# Reading a minibinder interface on ribonuclease VapC

A lone tryptophan sits in an early helix of the target, ribonuclease VapC from Actinomycetes, about a turn from a pair of leucines. That helix runs into a loop, and a second helical surface lies alongside. A 90-residue minibinder meets this site with its third and fourth helices. All structures and binding outcomes here are computed, not measured.

Target sequence: MIVVDASVWVDLLRGVLPSGYADRIRIAGCVSPPHVDFEVGSALIRLARRGELEFDQARELIAAFSTHPVERIREPVDSVTAVGMIDNATYADAGYIALAQRLACPLMTLDDGMQKAARIHGVEVMGASG

Starting binder sequence: PSFEEKFAAYGKKLLAGTVTEAEAREIISVLIEYSDERIRQAEEALPEEGEPALRTKKRFEFFRAIFRANKERLAKNADHLKDLFFFALS

Predicted complex (target, then binder):
């Protein structure tokens, strides 16, 4: 089981995710906290505002991700745990790390800052496979 | 040729790194066509099969959206197309 953040989902949706990450997502069960949906949406809309994606395409990708079977998991306690991580991460990023810590599973993210924060808090960072 | 026969041939070319931009566009178009067919079949199966059919429908809607939104980019990057091809068909 792998906690997957918005950066990975956005790159998958854009067709640019590095090869080894897609293999790990396919094989391992994936989970994300529910705020992943708005982070993915925000990133896709930002790309469309910059002209890097058409708005109709962004809408289609957001809709497709909203129905994707990735399990959206959060317990109220994760919000409290995440407070202890804010010296090294934004509170939103800490939400992913707290979930991964509670589930005792790796975190997958393309964000170097979140990778560093995860390691500080004893969460394994899942890299690309082979 | 069937979808299965086409995908076997496409998979070999993608793994060998011998896919041209024109061939990549063909592969993407066939992937979209296949996704449409799998969605249609899943929708027809929903009354009888329920959740398994719904999962299949959602899976192919997800990949169809990716192929549609990124057709031009994927046609020009065979490595990314390869990864999505095997991911979608796994």
């Amino acid at each position: 089981m792998i906690v997957v953040d918005a950066s990975v989902w956005v790159d998958l949706l854009r067709g640019v995710l590095p090869s080894g990450y897609a293999d790990r997502i396919r094989i391992a069960g994936c989970v994300s906290p529910p705020h992943v949906d708005f982070e993915v949406g925000s990133a896709l809309i930002r790309l469309a505002r910059r002209g890097e994606l058409e708005f109709d395409q962004a809408r289609e990708l957001i809709a497709a991700f909203s129905t994707h079977p990735v399990e959206r998991i959060r317990e109220p306690v994760d919000s409290v745990t995440a407070v202890g991580m804010i010296d090294n991460a934004t509170y939103a990023d800490a939400g992913y790390i707290a979930l991964a810590q509670r589930l005792a599973c790796p975190l997958m993210t393309l964000d170097d800052g979140m990778q560093k924060a995860a390691r500080i808090h004893g969460v394994e960072v899942m890299g690309a496979s082979g | 040729p069937s979808f299965e026969e086409k995908f076997a041939a496409y998979g070999k070319k993608l793994l060998a790194g011998t896919v041209t931009e024109a061939e990549a566009r063909e592969i993407i178009s066939v992937l979209i066509e296949y996704s449409d067919e799998r969605i249609r079949q899943a929708e027809e199966a929903l009354p009888e099969e329920g959740e398994p059919a719904l999962r299949t429908k959602k899976r192919f809607e997800f990949f169809r959206a990716i192929f549609r939104a990124n057709k031009e980019r994927l046609a020009k990057n065979a490595d990314h197309l390869k990864d999505l091809f095997f991911f979608a068909l796994s």

Each variant makes one or more substitutions in the baseline, meaning the best binder so far.

## The target's loop and its neighbouring helices

The predicted affinity conferred by H80F trails that of the starting baseline. Binder His80, on helix 4, hydrogen-bonds to the backbone of target Gly15 and rests against Gly15 and Val16. Phenylalanine instead meets target Leu12, Gly15 and Leu17, while binder Ala65, Leu74 and Phe87 lose contacts. The hydrophobic ring may shift how the binder sits.

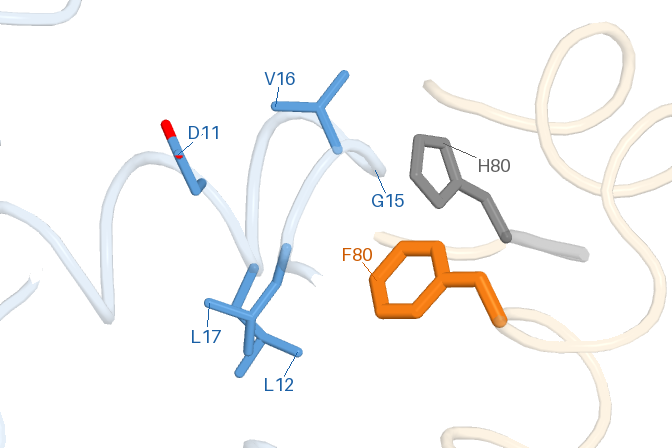
H80F beside target Leu12, Gly15, Val16 and Leu17, with the old side chain gray, the new one orange and target residues blue. Each close-up shows one of several predicted models, with close polar atoms joined by dashes; some don't hold up in repeat predictions, and the text doesn't count them.

For F62Y, the direction of predicted binding is steeply downward. Binder Phe62, on helix 3, nestles among target Leu12, Leu13, Ala64, Phe65 and His68. With tyrosine, the binder cannot be placed reliably. This largely nonpolar pocket probably offers the added hydroxyl too little room or no suitable partner.

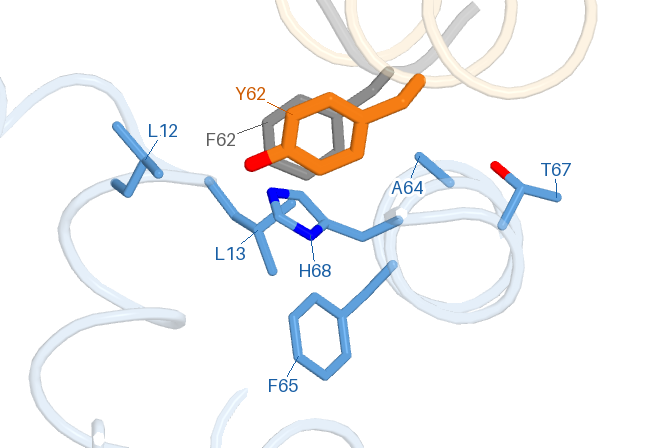
F62Y among target Leu12, Leu13, Ala64, Phe65 and His68.

After A69I, the binder is predicted to hold the target more tightly than the baseline does. Binder Ala69, on helix 3, touches target Gln57 and Leu61. Isoleucine keeps these neighbours and also reaches Glu60, suggesting that its branched side chain fills space that a methyl group leaves empty. A69I joins the baseline.

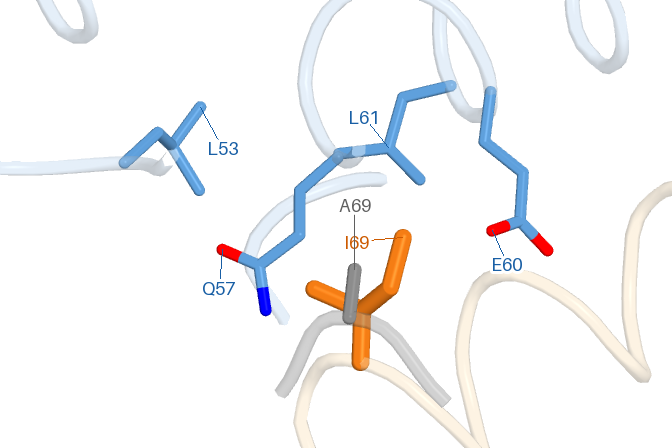
A69I facing target Leu53, Gln57, Glu60 and Leu61.

The computed outcome of L84E is a large loss of binding. In the baseline, Leu84 of binder helix 4 lies against target Leu12, whereas glutamate only grazes Leu12 and Gly15. The likely cost is twofold: a hydrophobic contact fades, and a charge arrives beside a nonpolar surface.

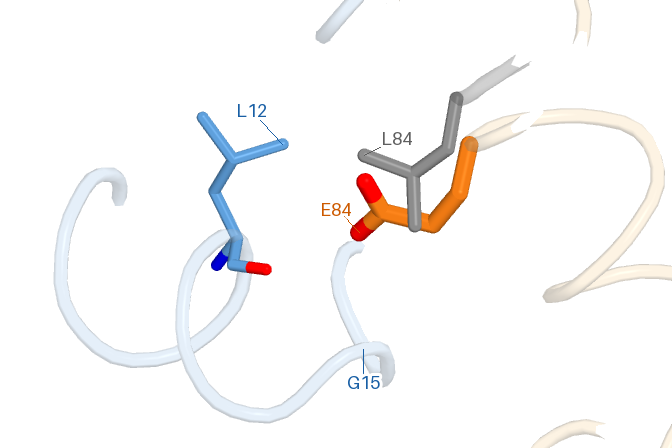
L84E near target Leu12 and Gly15.

With N70Y, the binder's predicted affinity falls sharply. Binder Asn70, on helix 3, hydrogen-bonds to the backbone of target Leu13 and fits against Arg14 and Gly15, where the target helix ends. Tyrosine yields no trustworthy bound structure. Its ring is presumably too bulky to stand in for a small amide.

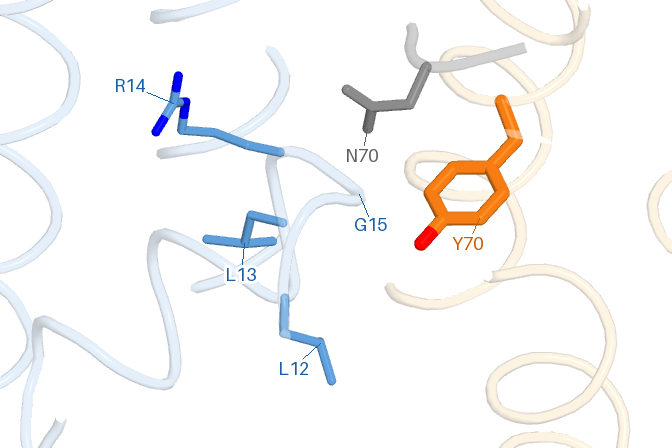
N70Y beside target Leu12, Leu13, Arg14 and Gly15.

The effect of D83Y on modelled binding, judged against the baseline, is a reduction. Binder Asp83, on helix 4, here hydrogen-bonds to the backbone of target Gly20, despite the nearby negative charge of target Asp23. Tyrosine instead contacts target Leu12, Ser19 and Ala22. Binder Asp79 gains a hydrogen bond to that serine, but binder Leu84 loses target Leu12, so the ring may disturb more useful packing than it adds.

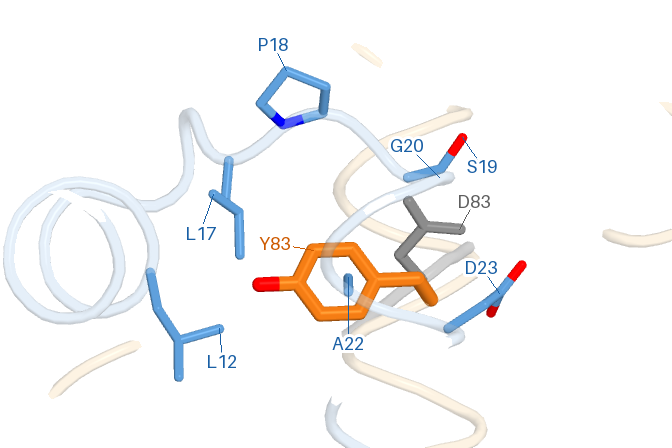
D83Y with target Leu12, Ser19, Gly20, Ala22 and Asp23.

## Along the face of binder helix 3

The predicted affinity conferred by K58R with I66W trails the baseline's by a wide margin. Binder Lys58 ordinarily leans on target Thr67, and binder Ile66 on target Leu13, but the variant has no dependable placement. Crowding by the large indole is plausible, although its effect cannot be separated from that of the arginine.

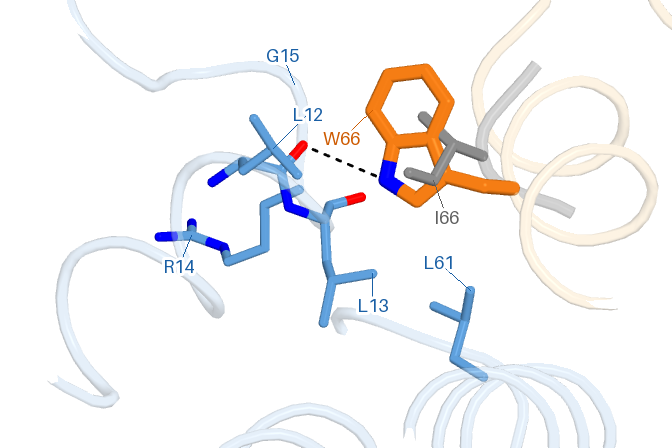
I66W near target Leu12, Leu13 and Leu61.

For I69Y with S90W, predicted binding moves strongly downward. Binder Tyr69 retains target Gln57 and Glu60 but loses Leu61, and the salt bridge from binder Arg68 to target Glu60 disappears. At the binder's tail, Trp90 only skims target Arg26, which serine contacts more fully. The disruption on helix 3 could explain the loss, but either substitution may contribute.

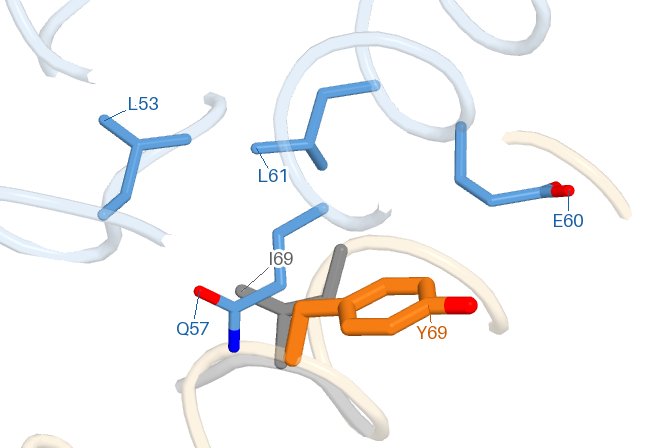
I69Y facing target Leu53, Gln57, Glu60 and Leu61.

After R68K, the binder is expected to hold the target about as tightly as the baseline does. Both arginine and lysine form the salt bridge to target Glu60, which suggests that a positive charge on a long, flexible arm suffices. The baseline keeps Arg68.

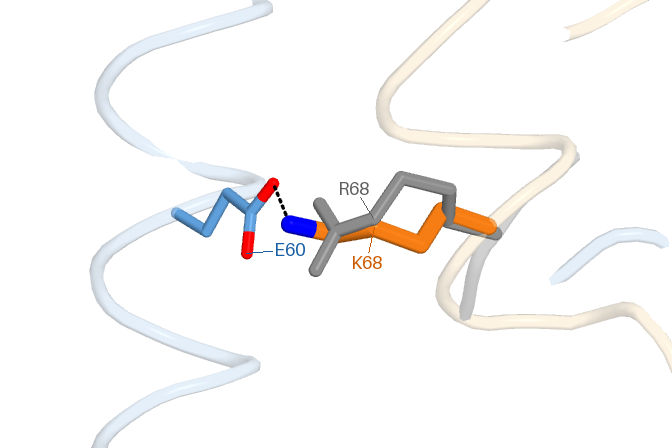
R68K opposite target Glu60.

The predicted outcome of N70Q is a loss of binding. Glutamine preserves the hydrogen bond to the backbone of target Leu13 and the contact with Arg14, but no longer sits against Gly15. The amide chemistry is unchanged, so the extra methylene probably spoils a close fit.

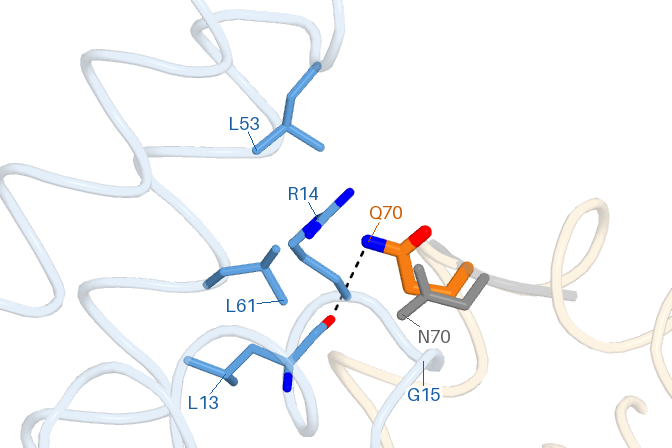
N70Q with target Leu13, Arg14, Gly15 and Leu61.

When the binder carries N70D, its computed affinity falls steeply, and no reliable complex emerges. Aspartate is about the size of asparagine, but its charged side chain cannot donate a hydrogen bond. Backbone carbonyls at the end of a helix favor donors and disfavor negative charge, which may explain the result beside target Leu13. Together, the substitutions at binder position 70 suggest that both length and chemistry matter.

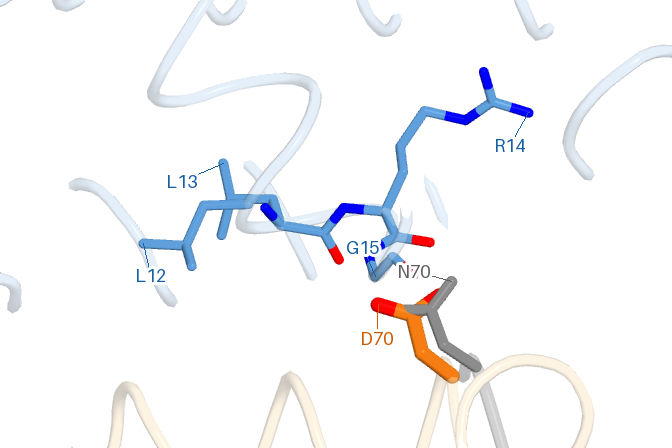
N70D beside target Leu12, Leu13, Arg14 and Gly15.

## Around the rim of the site

The effect of H80K on predicted binding is an improvement over the baseline. Binder His80 at this stage hydrogen-bonds to the backbones of target Gly15 and Leu17 and touches Val16. Lysine keeps only the Val16 contact, and binder Leu74 parts from target Gly15. These contacts do not explain the gain, though comparison with H80F suggests that a flexible, polar side chain suits the spot. H80K is carried forward.

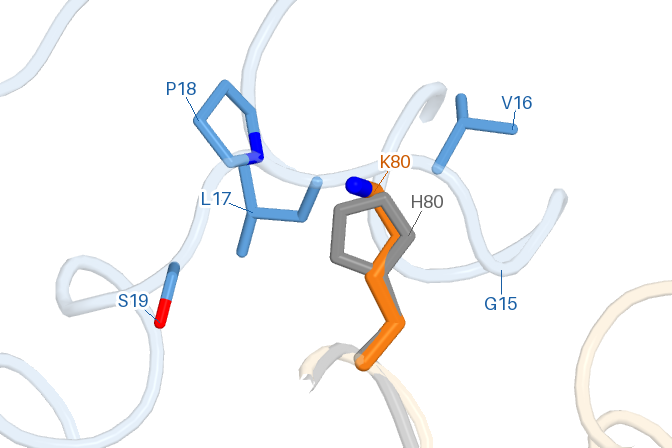
H80K along target Gly15, Val16, Leu17, Pro18 and Ser19.

The modelled affinity conferred by K58H with R73V exceeds that of the baseline. On helix 3, binder His58 keeps the contact with target Thr67 and adds a hydrogen bond to its backbone. Binder Arg73 bonds to the backbone of target Arg14 and touches Val16, but also brings like charges together. Valine removes that repulsion while making only faint contact.

Meanwhile, binder Phe62 trades target Ala64 for Trp9, and binder Leu74 regains target Gly15. The new hydrogen bond and the charge relief are both plausible contributors, but neither substitution is tested alone. Both enter the baseline.

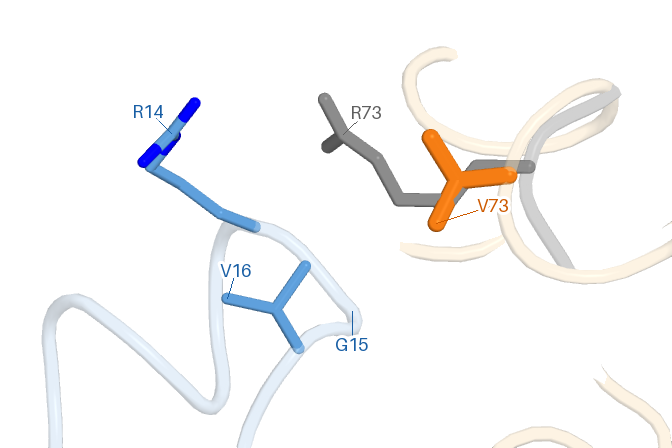
R73V beside target Arg14, Gly15 and Val16.

For F86D with S90E, predicted binding shows no real movement. Binder Phe86, on helix 4, only brushes target Arg26. Aspartate makes fuller contact but lies near the like charge of target Asp23, while binder Glu90 meets the same arginine as serine does. Binder Asp79 picks up contact with target Ser19, and binder Phe87 loses target Leu12. Gains and costs may cancel, and the baseline stands.

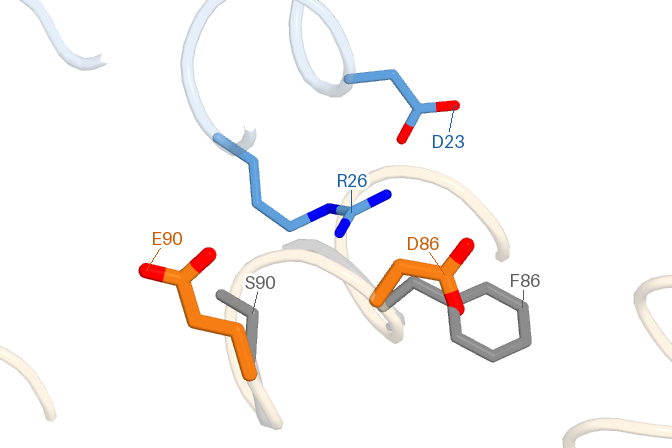
F86D and S90E near target Asp23 and Arg26.

## In and around the leucine patch

After A65W with V73I, the binder is predicted to hold the target far more loosely than the baseline does. On helix 3, binder Ala65 sits against target Glu60, while binder Val73 hardly reaches target Arg14, Gly15 and Val16. The variant's bound arrangement is uncertain. Tryptophan may not fit where alanine does, but the paired change leaves the cause open.

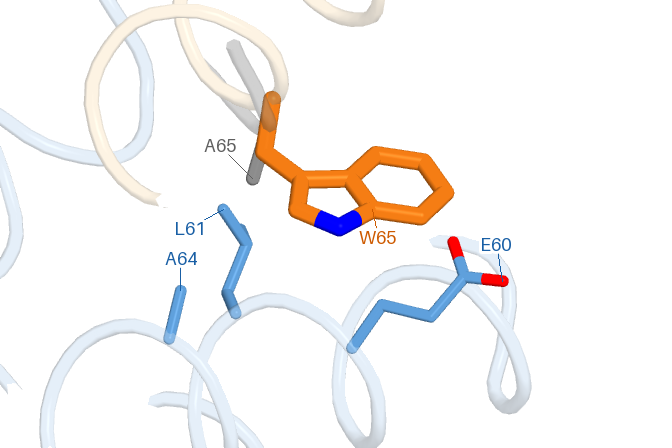
A65W facing target Glu60, Leu61 and Ala64.

The computed outcome of I66L is no real change in binding. Binder Ile66 now lies against target Leu12 and Leu13, and leucine does the same, so the patch seems to accept either branching pattern. Binder Asp83 is no longer close to target Asp23, without evident benefit. The baseline retains Ile66.

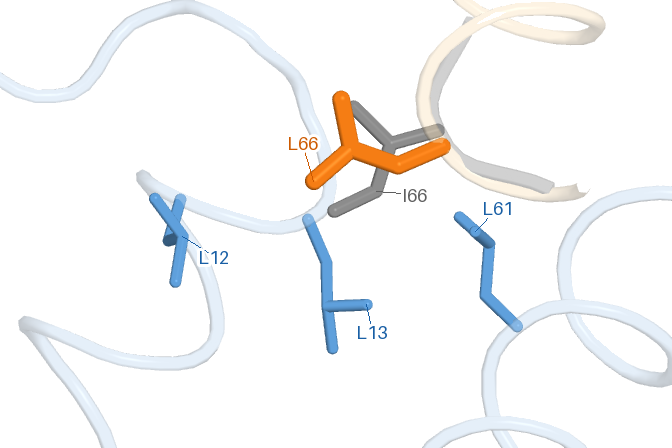
I66L with target Leu12, Leu13 and Leu61.

With F62S and F87V together, the binder's predicted affinity falls. Binder Ser62 hydrogen-bonds to target His68 and the Ala64 backbone, but gives up the ring's contacts with Trp9, Leu12, Leu13 and Phe65. On helix 4, binder Phe87 spans target Leu12, Ile25 and Arg26, whereas valine reaches only Ala22. Binder Ile66 also loses target Leu12, although binder Phe63 and Asp83 gain contacts. The new interactions apparently fail to replace the lost hydrophobic packing, and each substitution's share is unknown.

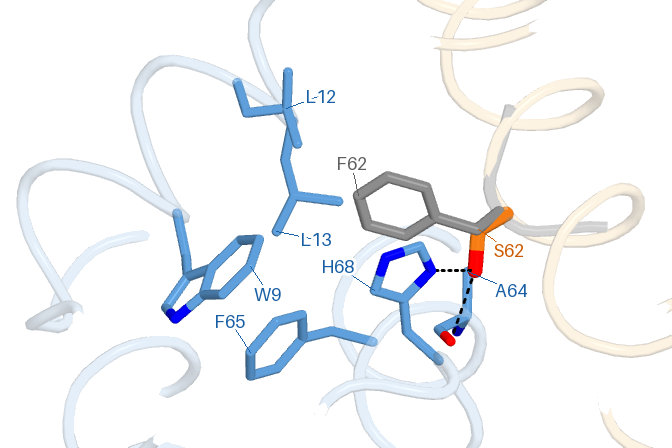
F62S among target Trp9, Leu12, Leu13, Ala64, Phe65 and His68.

The effect of I66N on predicted binding, judged against the baseline, is a reduction. Asparagine still touches target Leu13 but exchanges packing against Leu12 for a hydrogen bond to its backbone. Binder Asp83 also gains a hydrogen bond to target Ser19. An amide must shed water to enter a nonpolar patch, and these bonds probably do not repay that cost.

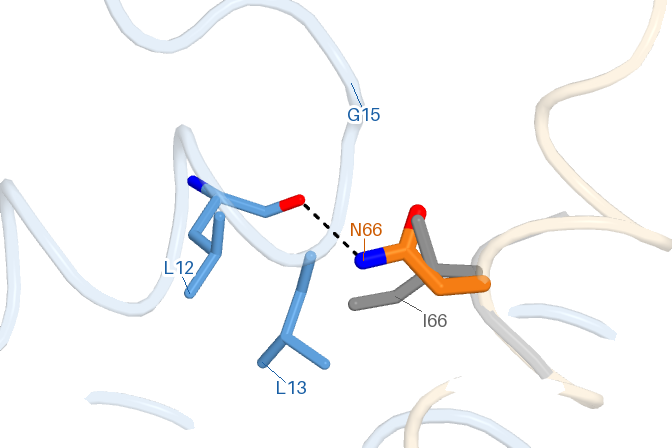
I66N near target Leu12, Leu13 and Gly15.

The predicted affinity conferred by D83L lags far behind the baseline's. Leucine removes the like-charge pairing of binder Asp83 with target Asp23 and settles against target Ser19, so the contacts do not account for the loss. Taken with D83Y, the result suggests that this position disfavors large, hydrophobic side chains.

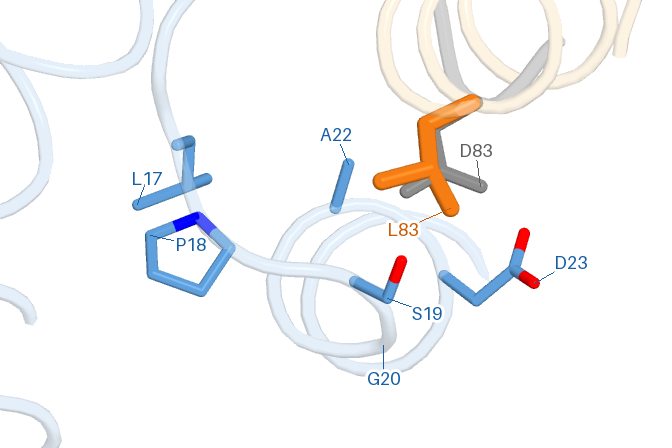
D83L with target Leu17, Ser19, Gly20, Ala22 and Asp23.

## The interface as a whole

The best design carries K58H, A69I, R73V and H80K. It is predicted to bind far better than the starting binder, and its interface is modelled with confidence.

Final binder sequence: PSFEEKFAAYGKKLLAGTVTEAEAREIISVLIEYSDERIRQAEEALPEEGEPALRTKHRFEFFRAIFRINKEVLAKNADKLKDLFFFALS

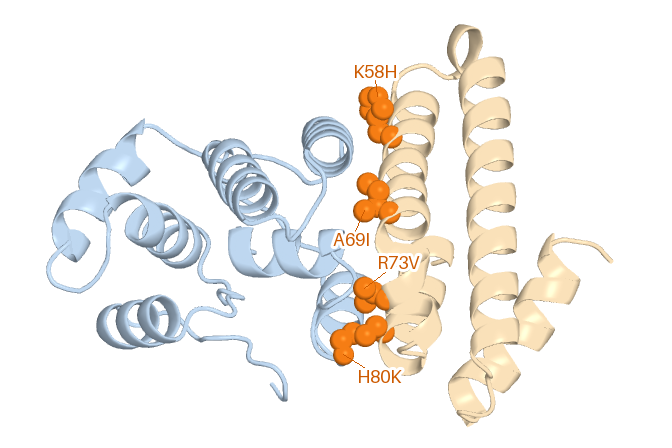
The whole final complex, with the target pale blue, the binder pale orange and side chains that differ from the start as orange spheres.

The predictions favor a well-fitted hydrophobic cover for target Leu12, Leu13 and their neighbours. On the binder, that means phenylalanine at 62, isoleucine or leucine at 66, leucine at 84, and isoleucine at 69 against target Leu61. Binder Phe87 extends this cover, though it is never tested alone.

Among polar positions, the predictions favor binder Asn70 as a short hydrogen-bond donor to the target backbone, a positive charge at 68 opposite target Glu60, lysine at 80 and aspartate at 83. Binder His58 and Val73 are supported as a pair.

They argue against polar or charged groups at binder positions 62, 66 and 84, longer or acidic side chains at 70, and hydrophobic replacements at 80 and 83. Large aromatics at 65, 66 and 69 also warrant caution, though that evidence comes from paired substitutions. On this target, an added hydrogen bond is not expected to make up for lost packing against the leucines.